# A nanobody interface with a putative pterin-4-alpha-carbinolamine dehydratase

The starting design was a 115-residue nanobody that sat against a helix and a neighboring strand of its target, a putative pterin-4-alpha-carbinolamine dehydratase from Pseudomonadota. All structures and binding effects were computational predictions, and none was measured. Numbering ran sequentially along each chain, not by an antibody scheme.

Target sequence: MTTTTPSSMLPKKDWSRESRRALSPTEVVAQLGLLPGWRLAGDGADVAIEKSFTFANYHETMAFVNAVAFIAHVQDHHPDLSVHYGRCTVRLNTHDVGGISATDVECATRIDALLLLQAA

Starting design: QVQLQESGGGLVQAGGSLRLSCAVSGISVSTHDMYWYRQAPGKQRELVAIITKGGRLYYADSAKGRFTISRDNTKNTVYLQMDNLKPEDTAVYYCNAFEKDPQYWGQGTQVTVSS

This is the structural model for those sequences.
Amino acid sequence: MTTTTPSSMLPKKDWSRESRRALSPTEVVAQLGLLPGWRLAGDGADVAIEKSFTFANYHETMAFVNAVAFIAHVQDHHPDLSVHYGRCTVRLNTHDVGGISATDVECATRIDALLLLQAA
Amino acid sequence: QVQLQESGGGLVQAGGSLRLSCAVSGISVSTHDMYWYRQAPGKQRELVAIITKGGRLYYADSAKGRFTISRDNTKNTVYLQMDNLKPEDTAVYYCNAFEKDPQYWGQGTQVTVSS
């Protein structure tokens, strides 16, 4: 009988050392300036950043969705997704702080980086 | 047909004021988040101000305290009041509307601030 537990193949970001807070309105504007195509969405505690990604077909859309799921797992932070035949809308918010946090911005940055792989 | 038309730009001396207008048709300014962007020659477009459909105001650090975004729902128009203008504010200013895709853009209005 083997007793060895396999190590996780997908390590997760440890947020325990981060001070997570809602970004101020000025900080949100600064971060959106660095995130091409990301926009405000929602209101109040549900305020979020959002971007729609378009694709030629469902296979490409779902490949993107799976890549986003990988990022969400590694970041231990999961966006809301709206998935259609040729479009995926990604919405990021940090419910614990009632707004947009640096976690949302980091996830958005990593998701945008997926598009750079196709450009190569 | 959705149209956003900016106006109110021009040449102004440093320290002066301008009020930009974005007249909107085909959609309501009350149901969209309304943005002002600017783009100086040879630079990337930058976000200046947002008024959300819920009425919340967001400003870039460079605009905070000098610029005021506002909305008149009866005229379906968004404004950017720009006070204490500086040469660094010289740019083409664009109005943008977003609720969900597609987003809508105006043609831009030139603001030139001379020293």
């Amino acid at each position: 009988m083997t007793t060895t537990t396999p190590s996780s193949m997908l390590p997760k970001k440890d947020w325990s050392r981060e001070s997570r807070r809602a970004l101020s309105p000025t900080e949100v504007v600064a971060q959106l300036g660095l995130l091409p195509g990301w926009r405000l969405a929602g209101d109040g505690a549900d305020v979020a950043i959002e971007k729609s990604f378009t694709f030629a077909n469902y296979h490409e859309t779902m490949a993107f969705v799976n890549a986003v799921a990988f990022i969400a797992h590694v970041q231990d932070h999961h966006p809301d997704l709206s998935v259609h035949y040729g479009r995926c809308t990604v919405r990021l918010n940090t419910h614990d702080v009632g707004g947009i946090s640096a976690t949302d911005v980091e996830c958005a940055t990593r998701i945008d980086a997926l598009l750079l792989l196709q450009a190569a | 047909q959705v149209q956003l038309q900016e106006s109110g730009g021009g040449l102004v001396q440093a320290g002066g004021s301008l009020r930009l207008s974005c007249a909107v048709s085909g959609i309501s300014v009350s149901t969209h988040d309304m943005y002002w962007y600017r783009q100086a020659p040879g630079k990337q477009r930058e976000l200046v101000a947002i008024i959300t459909k819920g009425g919340r105001l967001y400003y870039a650090d460079s605009a905070k305290g000098r610029f005021t975004i506002s909305r008149d729902n009866t005229k379906n128009t968004v404004y950017l009041q720009m006070d204490n203008l500086k040469p660094e504010d010289t740019a083409v200013y664009y109005c943008n509307a977003f609720e969900k895709d597609p987003q809508y853009w105006g043609q831009g209005t030139q603001v030139t601030v001379s020293s």

Binder L47, in the framework, lay against target V29 and L32 on the helix, and framework D61 met target T26. In CDR2, Y58 reached across target P25, V28, V29 and L40, while I50 also rested on L40. Y35 of CDR1 hydrogen-bonded to the backbone of target L40 and leaned on target R39. In CDR3, F98 packed against R39, Q103 hydrogen-bonded to it, and D101 hydrogen-bonded to target S52. Each variant was made from, and compared with, the best design so far, called the parent.

## CDR2 and the contacts at target R39

The first variant changed R to K at position 56 and Y to G at position 59, both in CDR2. R56 had grazed target D43, G44 and V47, and Y59 had grazed target T26 and V29. Per the model, binding moved sharply downward, and the parent was kept. No reliable pose emerged. Glycine may have loosened the segment bearing binder Y58, or lysine may have been a poor substitute for arginine's broad guanidinium group.

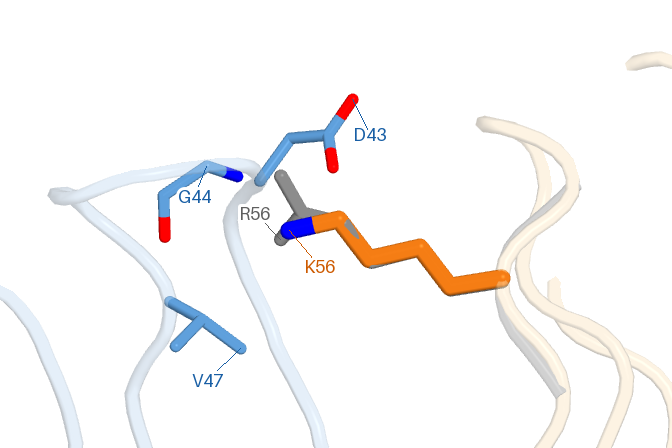
R to K at position 56, overlaid on the parent's pose, with the old side chain gray, the new one orange, and target D43, G44 and V47 blue. Here and below, any dashes link polar atoms that lie close in one sampled model; the text follows the consensus of the predictions, so the two can differ.

A single mutation, Q to W at position 103, replaced the CDR3 residue that had hydrogen-bonded to target R39. Introduced into the binder, it gave a severely compromised predicted affinity and was dropped. The variant could not be placed with confidence. Tryptophan probably added awkward bulk while removing the oxygen that could accept a hydrogen bond from arginine.

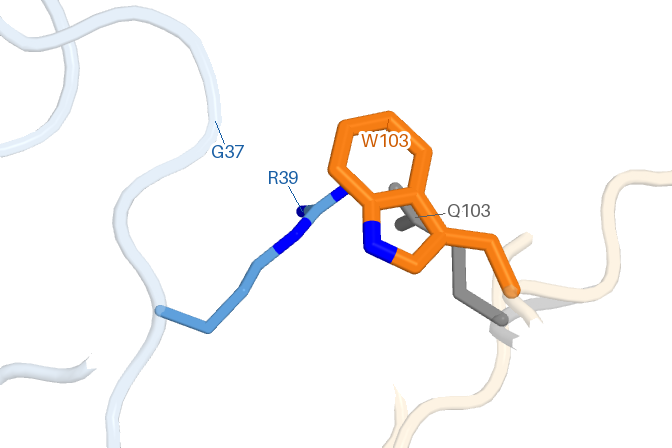
Q to W at position 103, overlaid on the parent's pose, with target G37 and R39.

Y to Q at position 59 was paired with Q to M at position 103. The tyrosine had lightly touched target T26 and V29, and the glutamine had bonded to target R39. Compared with the parent, the pair was predicted to reduce affinity and was not retained. The binder adopted a different pose, in which neither new residue held a steady target contact. Losing a polar partner for R39 was a plausible cause, although position 59 could also have contributed.

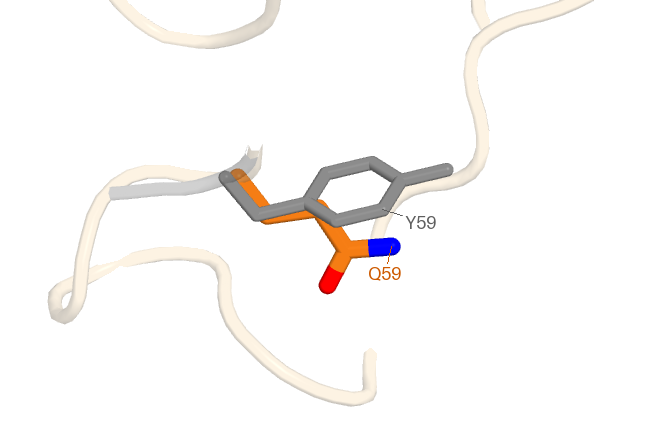
Y to Q at position 59, with the parent overlaid on the new pose and no target residue near enough to draw.

Within CDR2, T to Y at position 52 accompanied R to I at position 56. T52 had brushed target L40, and R56 had brushed target D43, G44 and V47. With these mutations, the modelled binder gripped the target far less well, so the parent stood. No dependable pose was found. Tyrosine may have crowded a site suited to a small residue, while isoleucine removed a positive charge near the acidic D43.

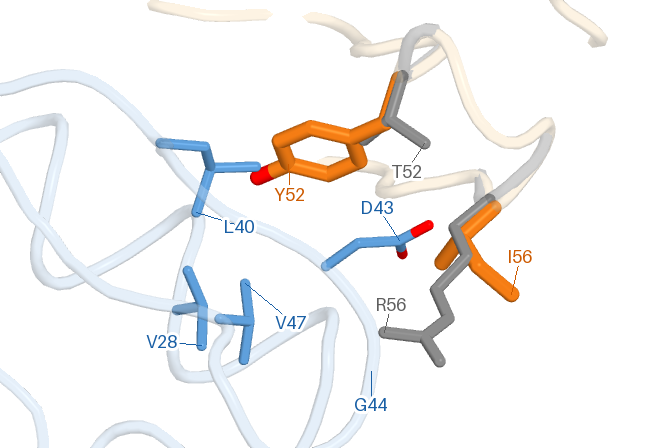
T to Y at position 52 and R to I at position 56, overlaid on the parent's pose, with target V28, L40, D43, G44 and V47.

In CDR3, F to W at position 98 came with Q to E at position 103. Both original residues had engaged target R39, by packing and hydrogen bonding respectively. The pair was expected to leave the strength of the complex about unchanged, and the parent was kept. W98 still lay against R39, and E103 formed a salt bridge with it. An aromatic face and an oxygen-bearing partner thus appeared to suit this arginine, though the added charge pairing brought no evident net gain in this combination.

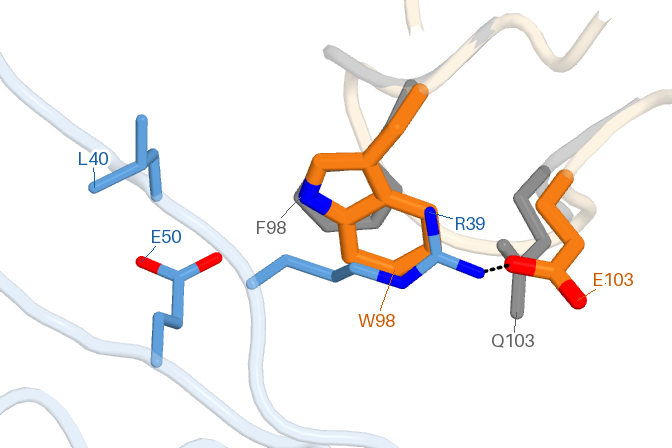
F to W at position 98 and Q to E at position 103, with target R39, L40 and E50.

## CDR1 and the contacts along the target strands

Another variant combined D to E at position 33, in CDR1, with I to L at position 50, in CDR2. D33 had only just reached target L40, whereas I50 had packed against it. Computed binding fell far below that of the parent, and the variant was discarded. It had no trustworthy pose. Both mutations preserved chemical character, suggesting that side-chain length or branching mattered near L40, at one position or both.

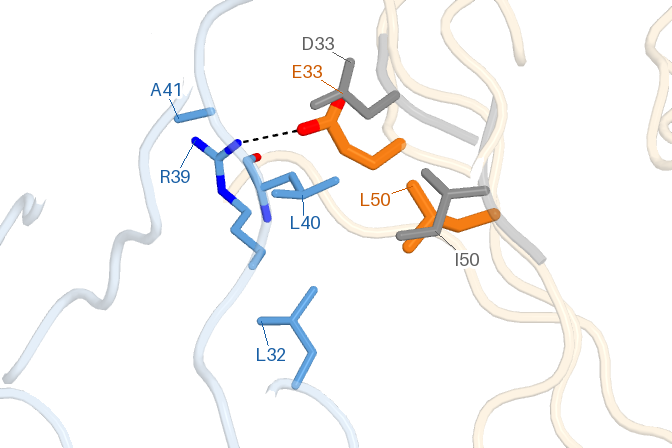
D to E at position 33 and I to L at position 50, with target L32, R39, L40 and A41.

L to A at position 57 was tested with D to S at position 101. L57, in CDR2, had made marginal contact with target P25, and D101 had hydrogen-bonded to target S52. Together they gave a greatly diminished predicted affinity, and neither was kept. The model settled on no clear pose. Shorter, uncharged serine may have been a poorer partner for S52 and nearby target R87, but an effect of trimming the leucine could not be excluded.

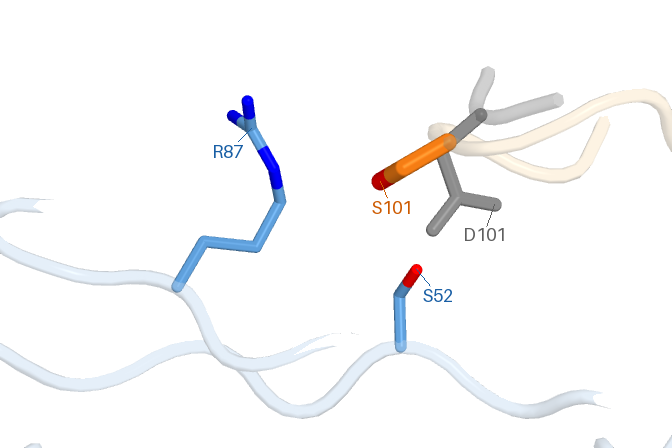
D to S at position 101, with target S52 and R87.

In the binder's CDR1, V to I at position 29 was combined with T to N at position 31. Neither original residue had touched the target consistently. Relative to the parent, the pair was predicted to enhance affinity, and this variant became the new parent. The new residues also lacked steady contacts, but binder F98 gained packing against target G37. An indirect adjustment of the loops was possible, although contacts at the mutated sites did not explain the gain.

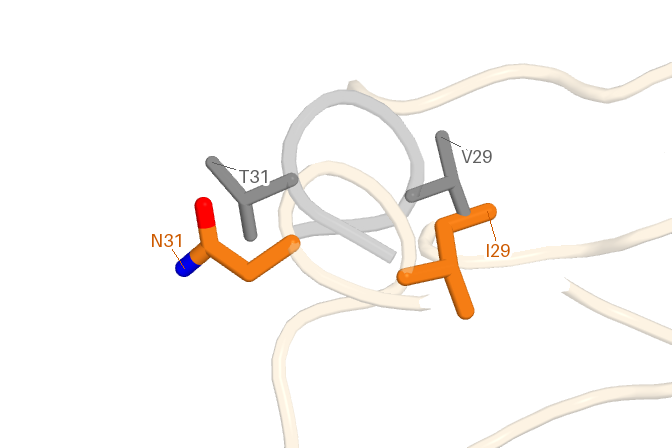
V to I at position 29 and T to N at position 31, with no target residue near enough to draw.

## The target helix and the CDR3 loop

Y to W at position 58 enlarged the CDR2 residue that had spanned target P25, V28, V29 and L40. With this mutation, the binder was predicted to hold the target less well, and tyrosine was retained. The pose changed, and W58 kept only the contact with target V29. The larger ring system probably fitted poorly into the hydrophobic patch between helix and strand.

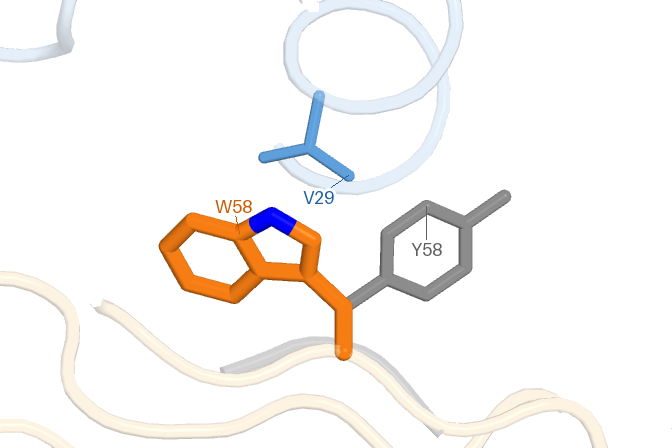
Y to W at position 58, with the parent overlaid on the new pose, beside target V29.

Y to E at position 58 was then paired with F to Y at position 98. Y58 had covered the same hydrophobic patch, and F98 had rested on target G37 and R39. These mutations were expected to weaken the complex greatly and were set aside. The binder's placement was uncertain. A carboxylate facing nonpolar side chains was a likely liability, though the added hydroxyl at position 98 was not tested alone.

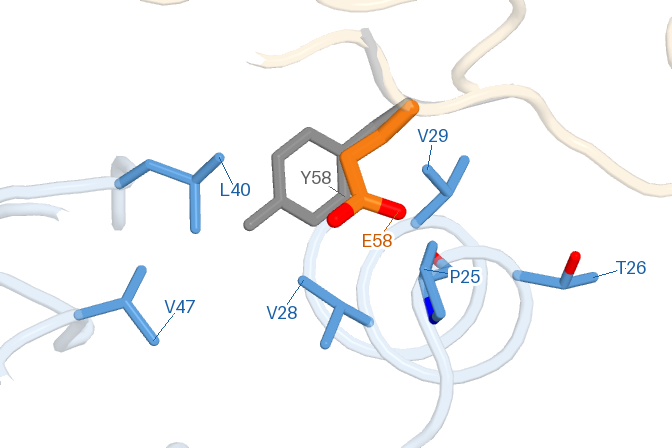
Y to E at position 58, overlaid on the parent's pose, with target P25, V28, V29 and L40 among the surrounding residues.

G to P at position 54, in CDR2, was combined with K to N at position 100, in CDR3. G54 had made no steady target contact, while K100 had hydrogen-bonded to target R39 through its own backbone. In the model, binding dropped steeply, and the parent remained. No convincing pose resulted. Asparagine could in principle have kept a backbone bond, so proline's restriction of the CDR2 turn was a plausible but unproven cause.

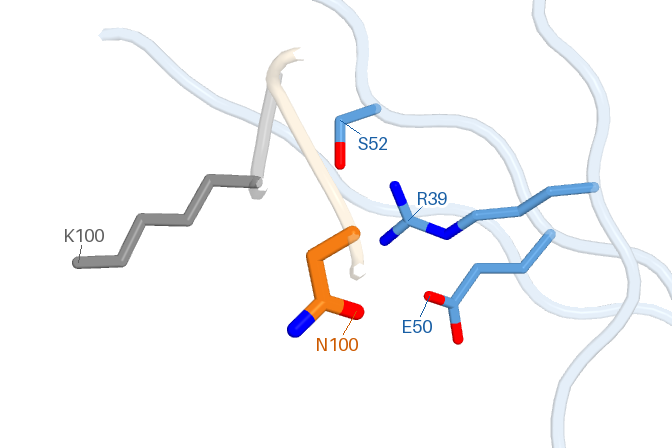
K to N at position 100, overlaid on the parent's pose, with target R39, E50 and S52.

K to E at position 100 and D to N at position 101 rearranged the charges of CDR3. In the parent, the K100 backbone had bonded to target R39, and D101 had lain against target T54. The resulting binder had a much poorer computed affinity and was not carried forward. E100 merely grazed target S52, N101 held no steady contact, and binder F98 lost its packing on target G37. Adding negative charge near target E50 while removing it near target R87 may have displaced the loop.

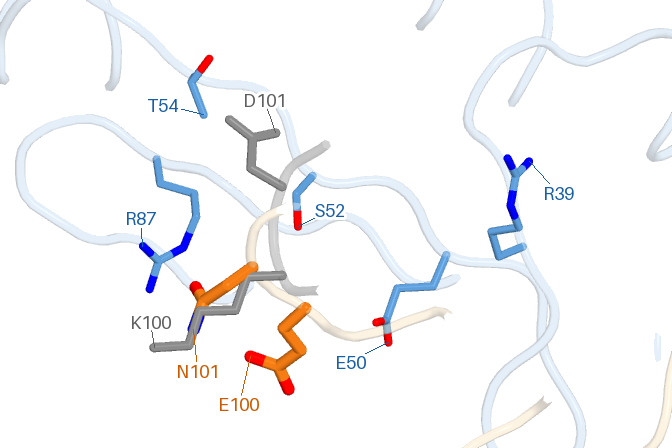
K to E at position 100 and D to N at position 101, with target R39, E50, S52, T54 and R87.

## The target loop around D43

D to N at position 33 exchanged a carboxylate for an amide of similar size, at a CDR1 site that had lightly touched target L40. Compared with the parent, it was predicted to raise affinity, and the variant became the new parent. N33 hydrogen-bonded to the backbone of target G42. Binder T52 and K53 gained packing against target D43, with T52 also hydrogen-bonding to it. Meanwhile, binder L47, Y58 and F98 lost contact with target L32, V29 and G37, respectively. Unlike aspartate or glutamate, asparagine could donate a side-chain hydrogen bond, and its neutrality probably eased the approach to D43.

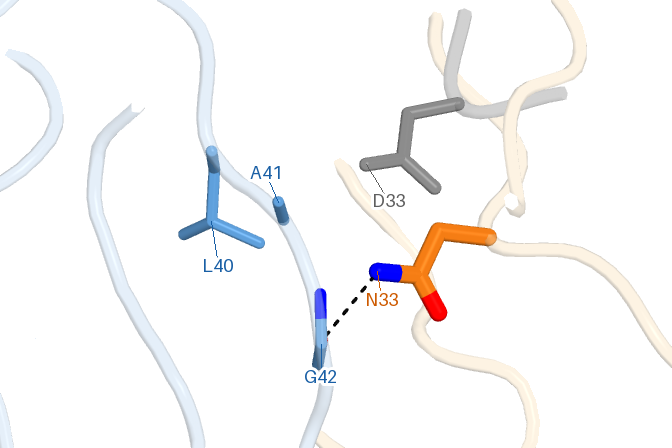
D to N at position 33, with target L40, A41 and G42.

G to F at position 54 added a ring to a residue whose backbone now hydrogen-bonded to target D43. With it, the binder's predicted grip was far weaker, and glycine was kept. F54 preserved the backbone bond and packed against D43, and binder L47 regained target L32. However, binder K53 and F98 lost their packing on target D43 and A41, respectively, and binder K64 lost a hydrogen bond to target T26. The turn probably depended on glycine's small size or backbone freedom, consistent with the proline variant.

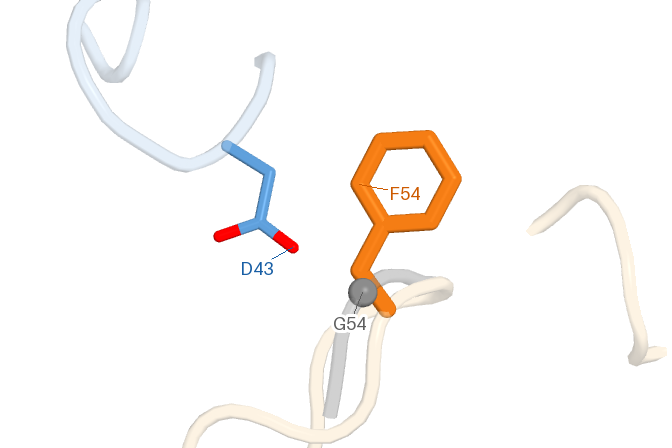
G to F at position 54, with target D43.

G to Q at position 54 was coupled with R to M at position 56. The glycine backbone had bonded to target D43, and R56 had rested against target G44. The pair was expected to destabilize the complex severely, leaving the parent in place. No pose could be assigned reliably. The result fitted preferences for glycine in the turn and arginine near the acidic loop, without separating them.

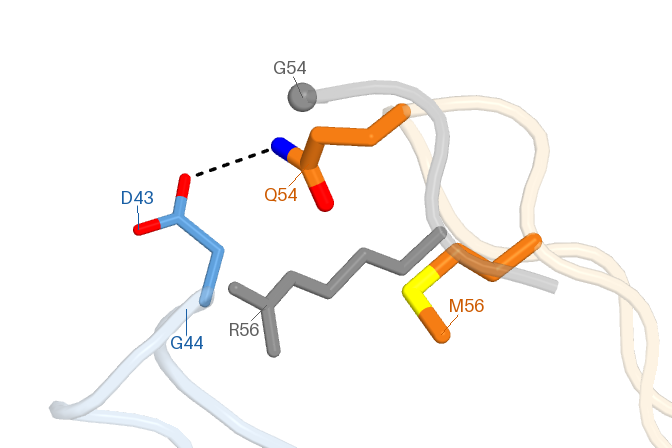
G to Q at position 54 and R to M at position 56, with target D43 and G44.

## The CDR2 face and the CDR3 periphery

K to Y at position 53 was made alongside Y to I at position 58. K53 had lain against target D43, and Y58 against target P25, V28 and L40. Modelled binding declined sharply from that of the parent, and both mutations were dropped. The pose was unresolved. Isoleucine, though hydrophobic, probably lacked tyrosine's reach and flat surface, and losing the positive charge beside D43 may also have mattered.

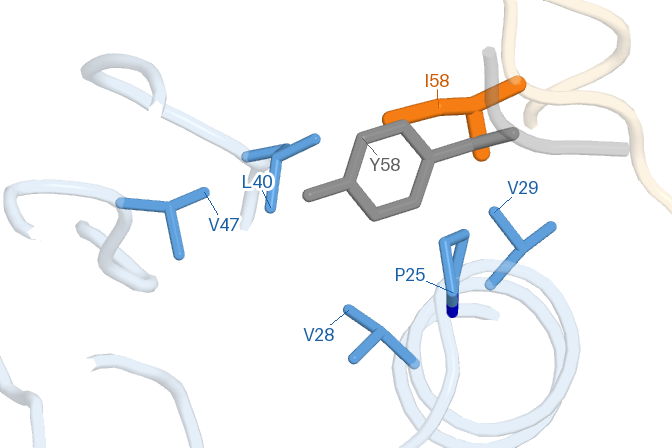
Y to I at position 58, with target P25, V28, V29, L40 and V47.

In CDR3, E to Y at position 99 was combined with P to R at position 102. Neither original residue had held a steady target contact. Introduced together, the mutations gave an improved predicted affinity, and the variant became the parent. Y99 and R102 likewise made no consistent contact. Elsewhere, binder N33 moved its hydrogen bond from the backbone of target G42 to that of L40, binder L47 gained packing on target L32 and G33, and binder T52 lost its bond and packing with target D43. A change in CDR3 shape or charge may have reseated the binder, but the contacts did not establish a cause.

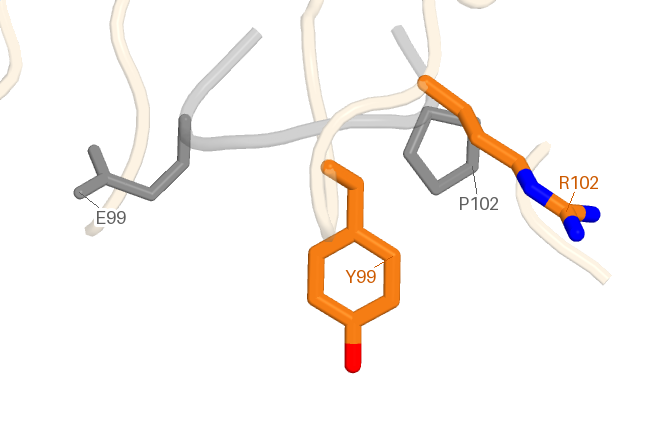
E to Y at position 99 and P to R at position 102, with the parent overlaid on the new pose and no target residue near enough to draw.

## The interface as a whole

The best design carried V to I at position 29, T to N at position 31, D to N at position 33, E to Y at position 99 and P to R at position 102. It was predicted to bind far better than the starting design, and its interface was modelled with confidence.

Final design: QVQLQESGGGLVQAGGSLRLSCAVSGISISNHNMYWYRQAPGKQRELVAIITKGGRLYYADSAKGRFTISRDNTKNTVYLQMDNLKPEDTAVYYCNAFYKDRQYWGQGTQVTVSS

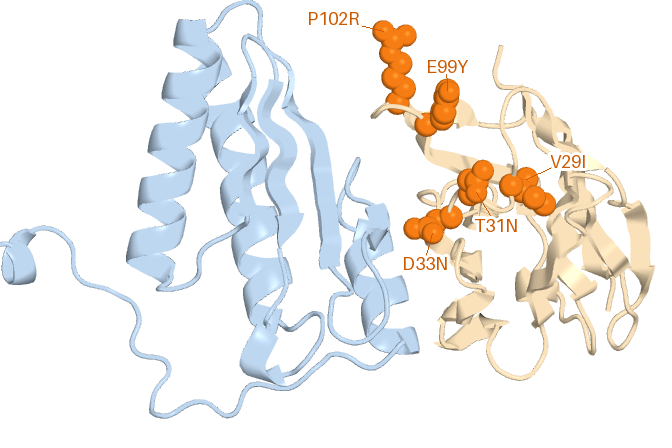
The whole final complex, with the target pale blue, the binder pale orange, and side chains that differ from the start as orange spheres.

On the target helix, the predictions favored closely fitted hydrophobic packing. Binder L47 covered target V29, L32 and G33, while binder Y58 bridged target P25, V28 and V29 to L40, which binder I50 also contacted. Along the strand, they favored neutral hydrogen-bonding side chains, with binder N33 and Y35 both engaging the backbone of target L40. The amide at position 33 was the only improvement traced to a single mutation; the others came in pairs, at sites without steady target contact.

Around the target's charged residues, the predictions favored complementary partners. Binder R56 formed a salt bridge with target D43, and binder D101 formed salt bridges with target R39 and R87 while hydrogen-bonding to target S52. An aromatic ring at binder position 98 and a hydrogen-bond acceptor at 103 also appeared to suit R39.

The predictions most directly disfavored tryptophan at binder position 58 or 103 and phenylalanine in place of G54. Less certainly, because the evidence came from paired mutations, they argued against other replacements of binder G54 or Y58, against losing R56, Y59, K100 or D101, and against lengthening the acid at position 33 or changing the branching at position 50.